# Reading a Charged Groove: Redesigning a Helical Minibinder Against a DUF2695 Protein

The target is a DUF2695 domain-containing protein from Pseudomonadota, and its binding site poses a problem of mixed chemistry. One target helix presents basic Lys6, Lys10, Lys14 and Arg17 around greasy Leu9 and Phe13. Elsewhere the surface turns acidic, with Asp40, Glu82, Asp89, Glu90, Asp93 and Asp100, while His49 and His75 sit near Cys81. A binder has to match charge with opposite charge and still bury enough nonpolar surface.

The binder is a 92-residue helical minibinder that meets the target through its second and third helices. Every structure and every outcome below is computed from modelled complexes; nothing has been measured. Each mutant is compared with the incumbent, the best design so far.

Target sequence: MDQAAKKALKAEFKAKRRVALCASLPMPLAQLKALFSFLDRTDAPPCDHSLTQTRVFLNQQGLASELVVPWLNEHGGYCDCEVLANVHDEVGDLIGWHLDEEP

Starting binder sequence, the first incumbent: SIEEFAEEFEEELREELEEELEELKEVKNPEELEDLAKEIRNRLWRLVRRKAMSSLSKKEEKVFYRIMRRFVRRMFKRIDEVYDEVFDELLQ

The predicted pose of the binder on its target:
Amino acid sequence: MDQAAKKALKAEFKAKRRVALCASLPMPLAQLKALFSFLDRTDAPPCDHSLTQTRVFLNQQGLASELVVPWLNEHGGYCDCEVLANVHDEVGDLIGWHLDEEP
Amino acid sequence: SIEEFAEEFEEELREELEEELEELKEVKNPEELEDLAKEIRNRLWRLVRRKAMSSLSKKEEKVFYRIMRRFVRRMFKRIDEVYDEVFDELLQ
């Protein structure tokens, strides 16, 4: 397989994964961004190794935990700090934004 | 200091990362590559959590996690680099 064909196949594979991620989102990207900002707020309590603060946010937004939590778990978010470390990183590439890159 | 503690742990975590990256080089197809790369990311953060829970107070954990998120994100970029190399090899 020549180099141009390899590059095209890799790009197609990555594009399909990106489309699948977008289609799987349990809420609009703006709300996911707000979730990450909520979890990272200065007055946030320390992580209690569960999704306590995430569930507070979901309730405030009127989002169904039964739909959102399984999605978070699939993307490595079983507690609030994992949502910030794992889920945020995966989604951040999709939206071109990461919490730690902006003042 | 928490900063010094985090810097020392970063070195340990990078050693673990390089061992995990050798596993990536042994996958047989792009789907396995994706799955293992995701698992390595999750393993890295689990190590960060375990270290914090065993060594730090809750208040110290918050500062530590904020520092470690930056280190781990750089490690994720390293994973992406190896991912791309392995992907190209699988397409031979």

## 1. Glu34Tyr/Arg69Lys/Arg73Gln

This mutant edits one residue on binder helix 2 and two on helix 3, and its predicted effect is negative. In the incumbent, Glu34 pairs with target Arg17, Arg69 bridges target Asp40 and Asp100 while lying against Leu84, and Arg73 pairs with target Glu101. The model cannot place the new side chains reliably. Losing charge at 34 and 73 probably weakens the electrostatic match, though the three edits cannot be separated. The incumbent stays.

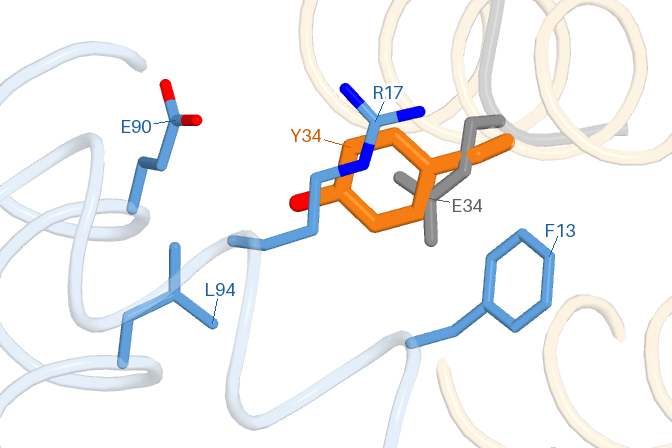
Glu34Tyr near target Phe13, Arg17, Glu90 and Leu94, with the old side chain in gray, the new one in orange and target residues in blue. Dashes in these pictures mark polar contacts in a single prediction; the text follows the consensus of the predictions, so the two can differ.

## 2. Tyr65Phe/Asp88Gln/Leu91Glu

Together these three helix 3 edits are predicted to be harmful. Before them, Tyr65 rests on target Cys81, Asp88 forms a salt bridge with target Lys10, and Leu91 covers target Lys6 and Leu9. The mutant's contacts are not modelled with confidence. Plausibly, the trouble is that Gln88 gives up a charge facing Lys10 while Glu91 puts one against nonpolar Leu9. The incumbent is unchanged.

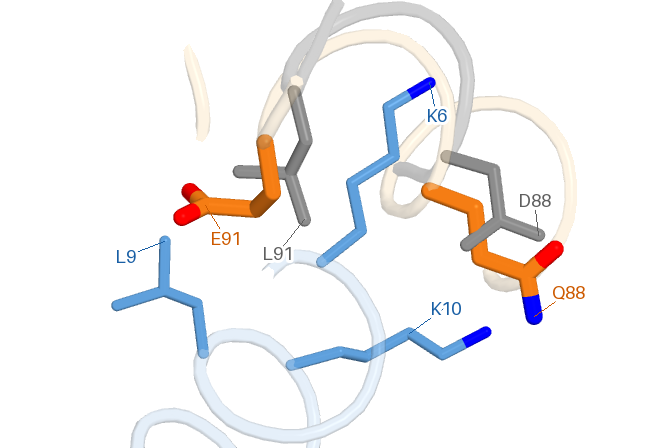
Leu91Glu and Asp88Gln laid onto the earlier design's pose, near target Lys6, Leu9 and Lys10.

## 3. Pro30Ala/Glu34Thr

Both edits lie on helix 2, and as a pair they are predicted to be harmless. Ala30 still touches target Phe13, as Pro30 does. Thr34 keeps its contact with target Arg17 but loses the salt bridge. Nearby, binder Asp35 now pairs with Arg17, Glu31 reaches Phe13, and Lys38 pairs with target Glu90. The new Asp35 bridge may compensate for the lost one. With no gain to bank, neither edit is carried forward.

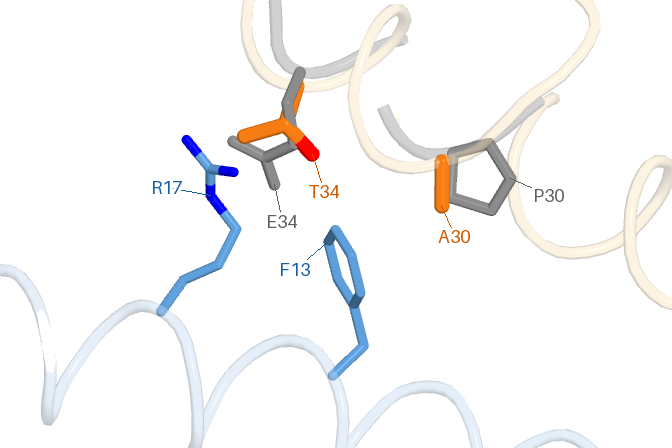
Glu34Thr and Pro30Ala near target Phe13 and Arg17.

## 4. Lys38Asn/Lys62Tyr

For this mutant, with one edit on each interface helix, the predicted effect is strongly negative. The incumbent's Lys38 side chain hydrogen-bonds to the backbone of target Glu74 and lies against His75; its Lys62 side chain does the same kind of bonding to the backbone of target Thr42 and Ala44. Neither replacement has a dependable modelled position. Asn is shorter than Lys and Tyr is bulkier and uncharged, so both may fail to replace those long, polar arms. The incumbent holds.

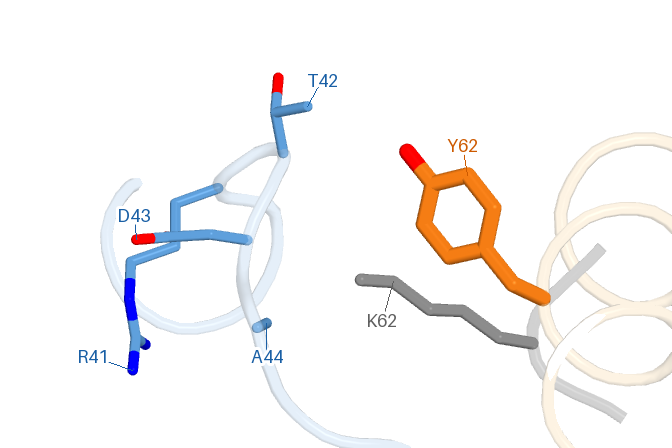
Lys62Tyr near target Arg41, Thr42, Asp43 and Ala44.

## 5. Glu34Asp/Glu61Asn/Gln92Tyr

The predicted effect of this combination is negative. Glu34 starts out paired with target Arg17, Glu61 sits only at the fringe of target Cys47 and His49, and Gln92, at the binder's end, lies on target Lys6. The modelled interface is too uncertain to show what replaces these contacts. Asp34 keeps the negative charge on a shorter side chain, which may reach Arg17 less well, but the other edits could equally be responsible. The incumbent remains.

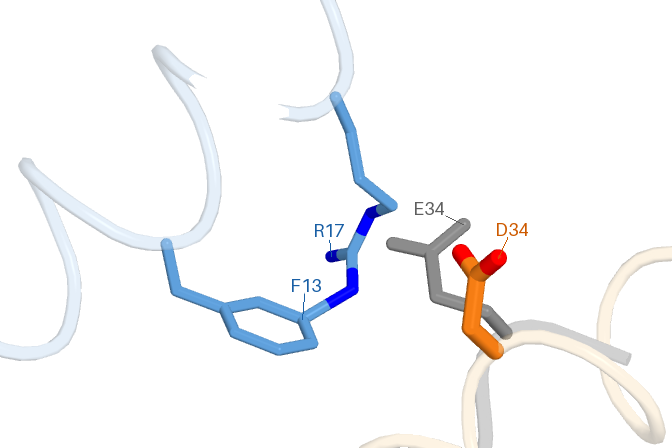
Glu34Asp near target Phe13 and Arg17.

## 6. Glu34Val/Phe87Leu

This pair is predicted to be helpful, and the mutant becomes the new incumbent, carrying both edits. Val34 gives up the salt bridge with target Arg17 but touches both Arg17 and Phe13. Leu87 keeps the contacts Phe87 had with target Lys10 and Phe13. Asp88 also settles against Lys6 and Lys10, while Arg73 loses its bridge to Glu101 and Leu91 its contact with Lys6. A likely reason for the gain is added nonpolar cover over Phe13, but the pair is not resolved into separate contributions.

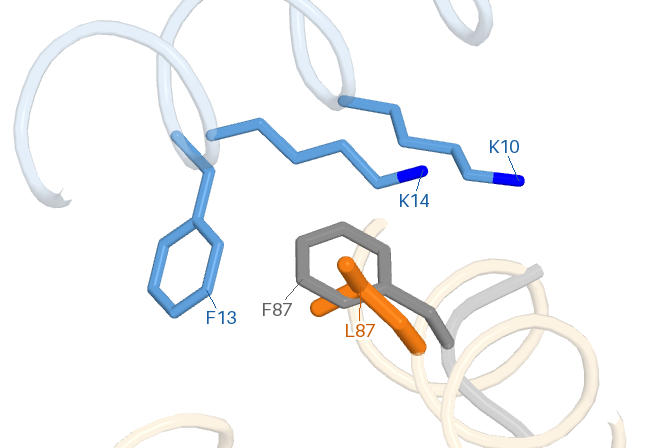
Phe87Leu near target Lys10, Phe13 and Lys14.

## 7. Arg69Trp/Leu91Met

Two helix 3 edits give a mutant with a strongly negative predicted effect. In the incumbent, Arg69 bridges target Asp40 and Asp100 and covers Leu84, while Leu91 lies on target Leu9 and Lys10. The new contacts cannot be read with confidence. Trp69 has no positive charge to offer the two acids, which probably matters more than the milder exchange of Leu for Met. The incumbent is retained.

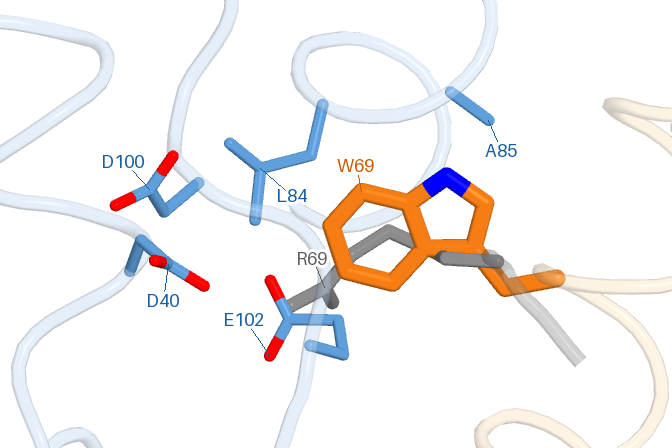
Arg69Trp near target Asp40, Leu84, Ala85, Asp100 and Glu102.

## 8. Trp45Tyr/Leu91Thr

Here, too, the mutant is predicted to be much worse. Tyr45 touches the same target residues as Trp45: Cys81, Glu82 and Ala85. Thr91, by contrast, has only marginal contact where Leu91 lay on Leu9 and Lys10. Lys38 also loses its bond to the backbone of Glu74, Arg69 its contact with Leu84, and Asp88 its contact with Lys6. The smaller, more polar Thr may grip nonpolar Leu9 poorly, though a weaker Tyr45 cannot be excluded. The incumbent stays in place.

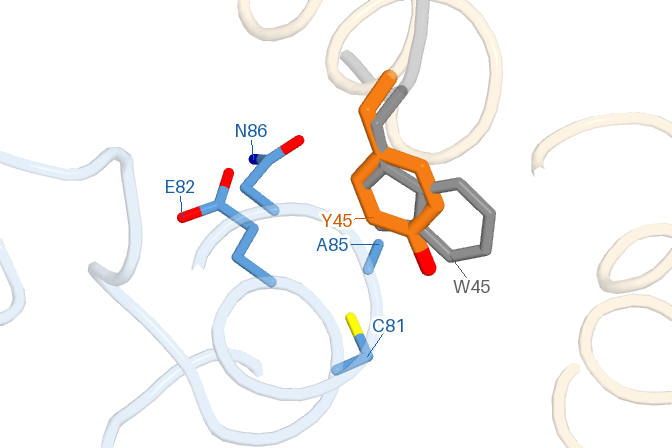
Trp45Tyr near target Cys81, Glu82, Ala85 and Asn86.

## 9. Met53Arg/Arg69Glu

The predicted effect of these edits, one on each helix, is severely negative. Met53 begins against target His49, and Arg69 again holds Asp40 and Asp100. No reliable contacts emerge for either replacement. Glu69 would set a negative charge facing two negative target residues, so repulsion is the likelier explanation, but Arg53 is not cleared by this mutant alone. Neither edit is kept.

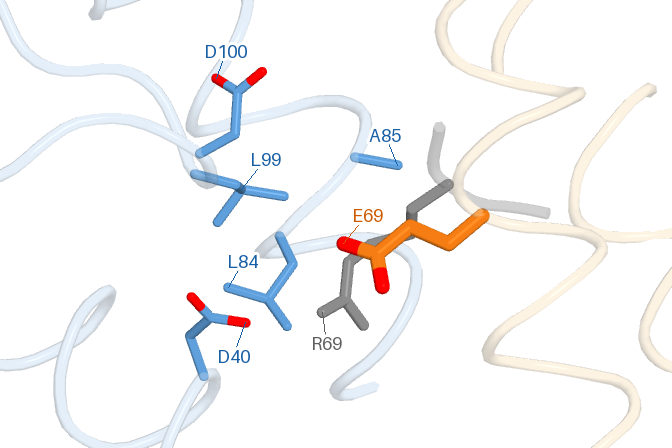
Arg69Glu near target Asp40, Leu84, Ala85, Leu99 and Asp100.

## 10. Tyr65Val/Asp84Tyr/Leu87Val

This helix 3 triple mutant is predicted to be far worse than the incumbent. It replaces Tyr65 on target Cys81, Asp84 in salt bridges with target Lys10 and Lys14, and Leu87 on Lys10 and Phe13. The model gives no trustworthy view of the new arrangement. Removing the negative charge at 84, opposite two lysines, is one probable cause; the smaller side chains at 65 and 87 may contribute. The incumbent is untouched.

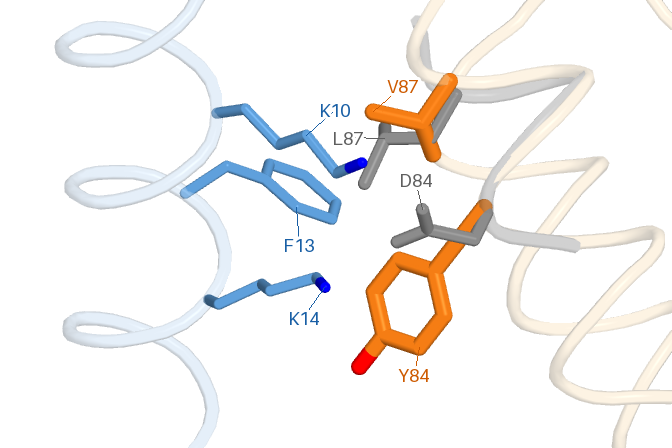
Asp84Tyr and Leu87Val laid onto the earlier design's pose, near target Lys10, Phe13 and Lys14.

## 11. Pro30Met/Phe76Arg

With one edit on each helix, this mutant has a strongly positive predicted effect and becomes the incumbent; both edits carry forward. Met30 stays on target Phe13, as Pro30 did. Arg76 still lies on target Asp89, but adds a salt bridge to it, a hydrogen bond to Asn86 and another to the backbone of Ala85. The loss of Gln92's contact with Lys6 seems a small price. Matching acidic Asp89 with a positive charge is the most visible reason for the gain, although Met30 may share in it.

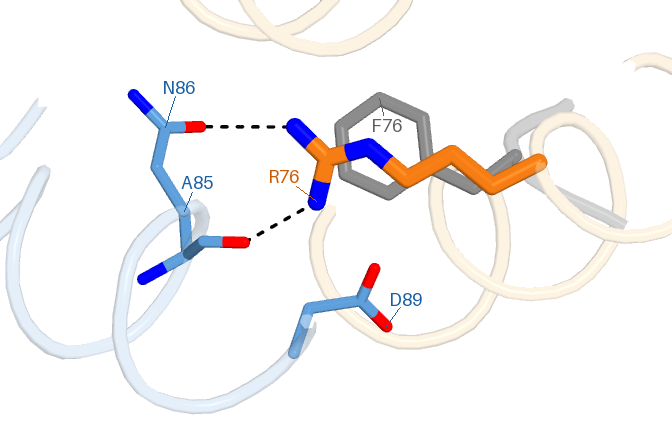
Phe76Arg near target Ala85, Asn86 and Asp89.

## 12. Lys58Met/Arg76Phe

One edit here is new and the other restores Phe76; the combination is predicted to be severely harmful. Phe76 touches Asp89 but loses the salt bridge and both hydrogen bonds. Met58 keeps to target Pro46 and reaches Asp48, yet gives up Lys58's hydrogen bonds to His49 and to the backbone of Cys47. Both edits swap a charged, hydrogen-bonding side chain for a nonpolar one, which probably costs more than the retained packing returns. Arg76 and Lys58 stay.

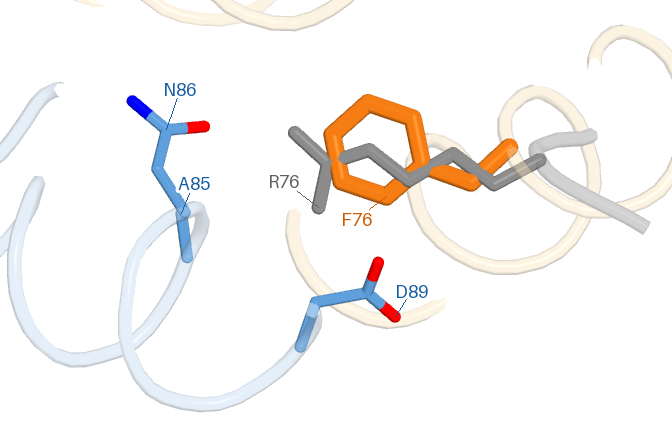
Arg76Phe near target Ala85, Asn86 and Asp89.

## 13. Asn42Tyr/Arg49Lys/Met53Arg

These three helix 2 edits are together predicted to be helpful, and all enter the new incumbent. Tyr42 keeps Asn42's contact with target Asn86, adds His75 and Gly76, and hydrogen-bonds to the backbone of His75. Lys49 retains the salt bridge with Glu82 but drops Arg49's hydrogen bond to His49, which Arg53 now supplies. The broader contact of aromatic Tyr42 may explain much of the improvement, but the edits are not tested singly.

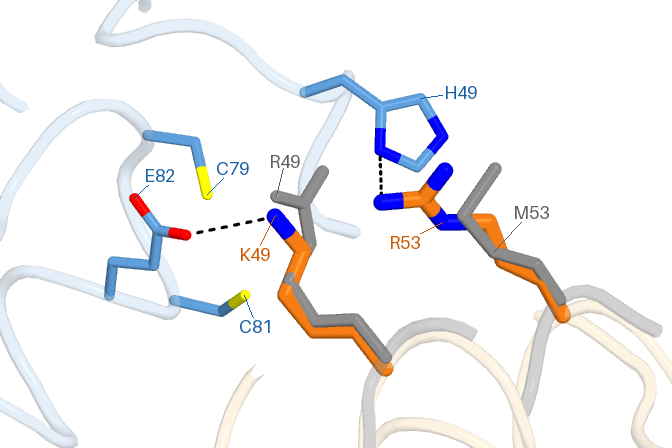
Arg49Lys and Met53Arg near target His49, Cys79, Cys81 and Glu82.

## 14. Asp35Glu/Ser55Tyr

This mutant is predicted to be harmless. Neither helix 2 position makes a steady target contact before or after the edits, so little change is unsurprising. Lys38 does gain a salt bridge with target Glu74, without a visible benefit to the predicted outcome. The incumbent is kept.

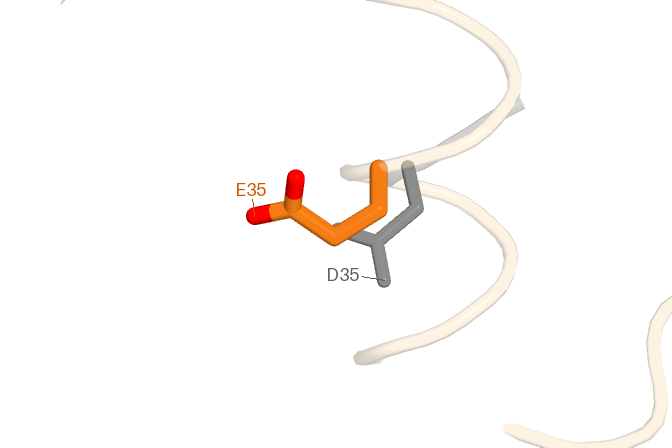
Asp35Glu, with no target residue close enough to be drawn.

## 15. Glu31Asp/Arg53Met

The predicted effect is neutral. Residue 31 has no steady target contact with either acid. Met53 remains against His49 but loses Arg53's hydrogen bond, so that bond appears to add little, unless Asp31 offsets its loss. Arg53 and Glu31 remain in the incumbent.

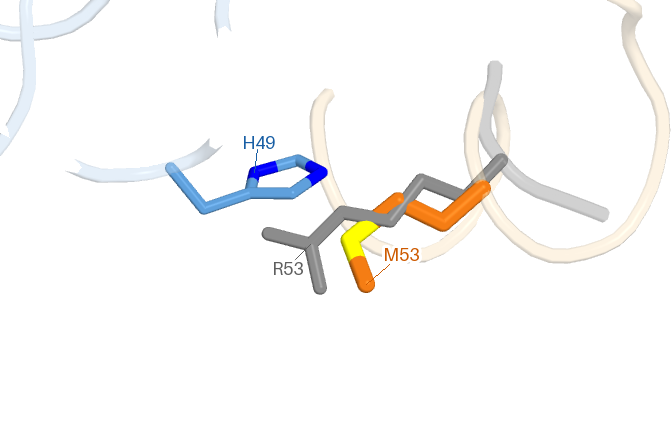
Arg53Met near target His49.

## 16. Trp45Asn/Arg46Asn/Arg69Leu

With two edits on helix 2 and one on helix 3, this mutant has a strongly negative predicted effect. Asn45 holds Ala85 and hydrogen-bonds to Asn86, but loses Trp45's contacts with Cys81 and Glu82. Asn46 merely grazes Glu82, where Arg46 had no steady contact. Leu69 loses Arg69's bridges to Asp40 and Asp100 and its packing on Leu84 and Ala85. Losing a broad aromatic and a paired charge together is a sufficient explanation, though their shares are unknown. The incumbent stands.

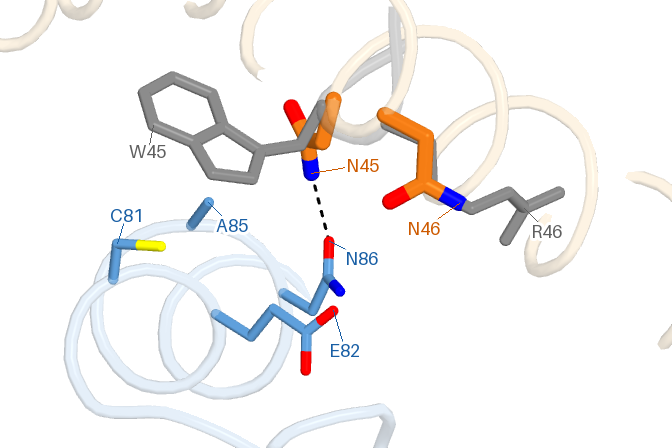
Trp45Asn and Arg46Asn near target Cys81, Glu82, Ala85 and Asn86.

## The final design

The best design overall is the mutant from trial 13, predicted to be far better than the start. It carries Pro30Met, Glu34Val, Asn42Tyr, Arg49Lys, Met53Arg, Phe76Arg and Phe87Leu.

Final binder sequence: SIEEFAEEFEEELREELEEELEELKEVKNMEELVDLAKEIRYRLWRLVKRKARSSLSKKEEKVFYRIMRRFVRRMRKRIDEVYDEVLDELLQ

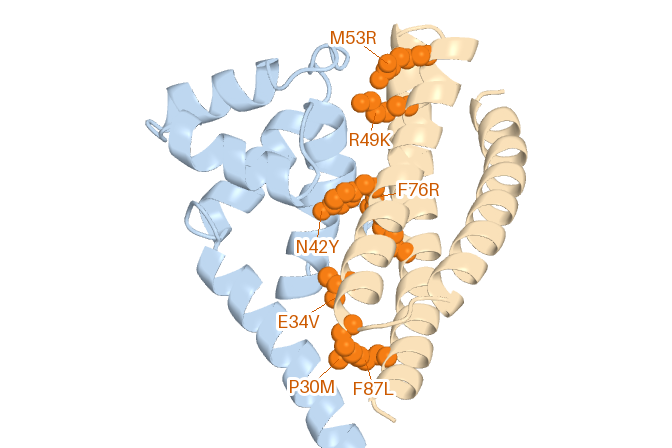
The whole final complex, with the target in pale blue, the binder in pale orange and the side chains that differ from the start as orange spheres.

## What this target wants from a binder

Around target Phe13, the predictions favor nonpolar side chains: Met30, Val34 and Leu87. Position 34 also tolerates Thr, while Tyr and Asp appear there only in losing combinations. Leu91 suits Leu9 and Lys10; Glu, Met and Thr all fare worse there, always alongside other edits. Next to them, Asp84 and Asp88 should stay acidic to face the target's lysines.

Against the target's acids, the predictions favor positive charge. Arg76 answers Asp89, and Lys49 answers Glu82. Arg69 answers Asp40 and Asp100, and no mutant that replaces it does well, even with Lys. Lys38, Lys58 and Lys62 are best kept for their polar contacts, with the caution that each was changed only in company.

Broad aromatics suit the middle of the interface: Trp45 and Tyr65 around Cys81, and Tyr42 beside His75. Position 53 is more forgiving, accepting Met or Arg against His49.

What to avoid is acid facing acid, a nonpolar side chain where a charge is paired, and a small or polar one where Leu9 needs cover. Most edits were tested in groups, so these are leanings for single positions, not proofs.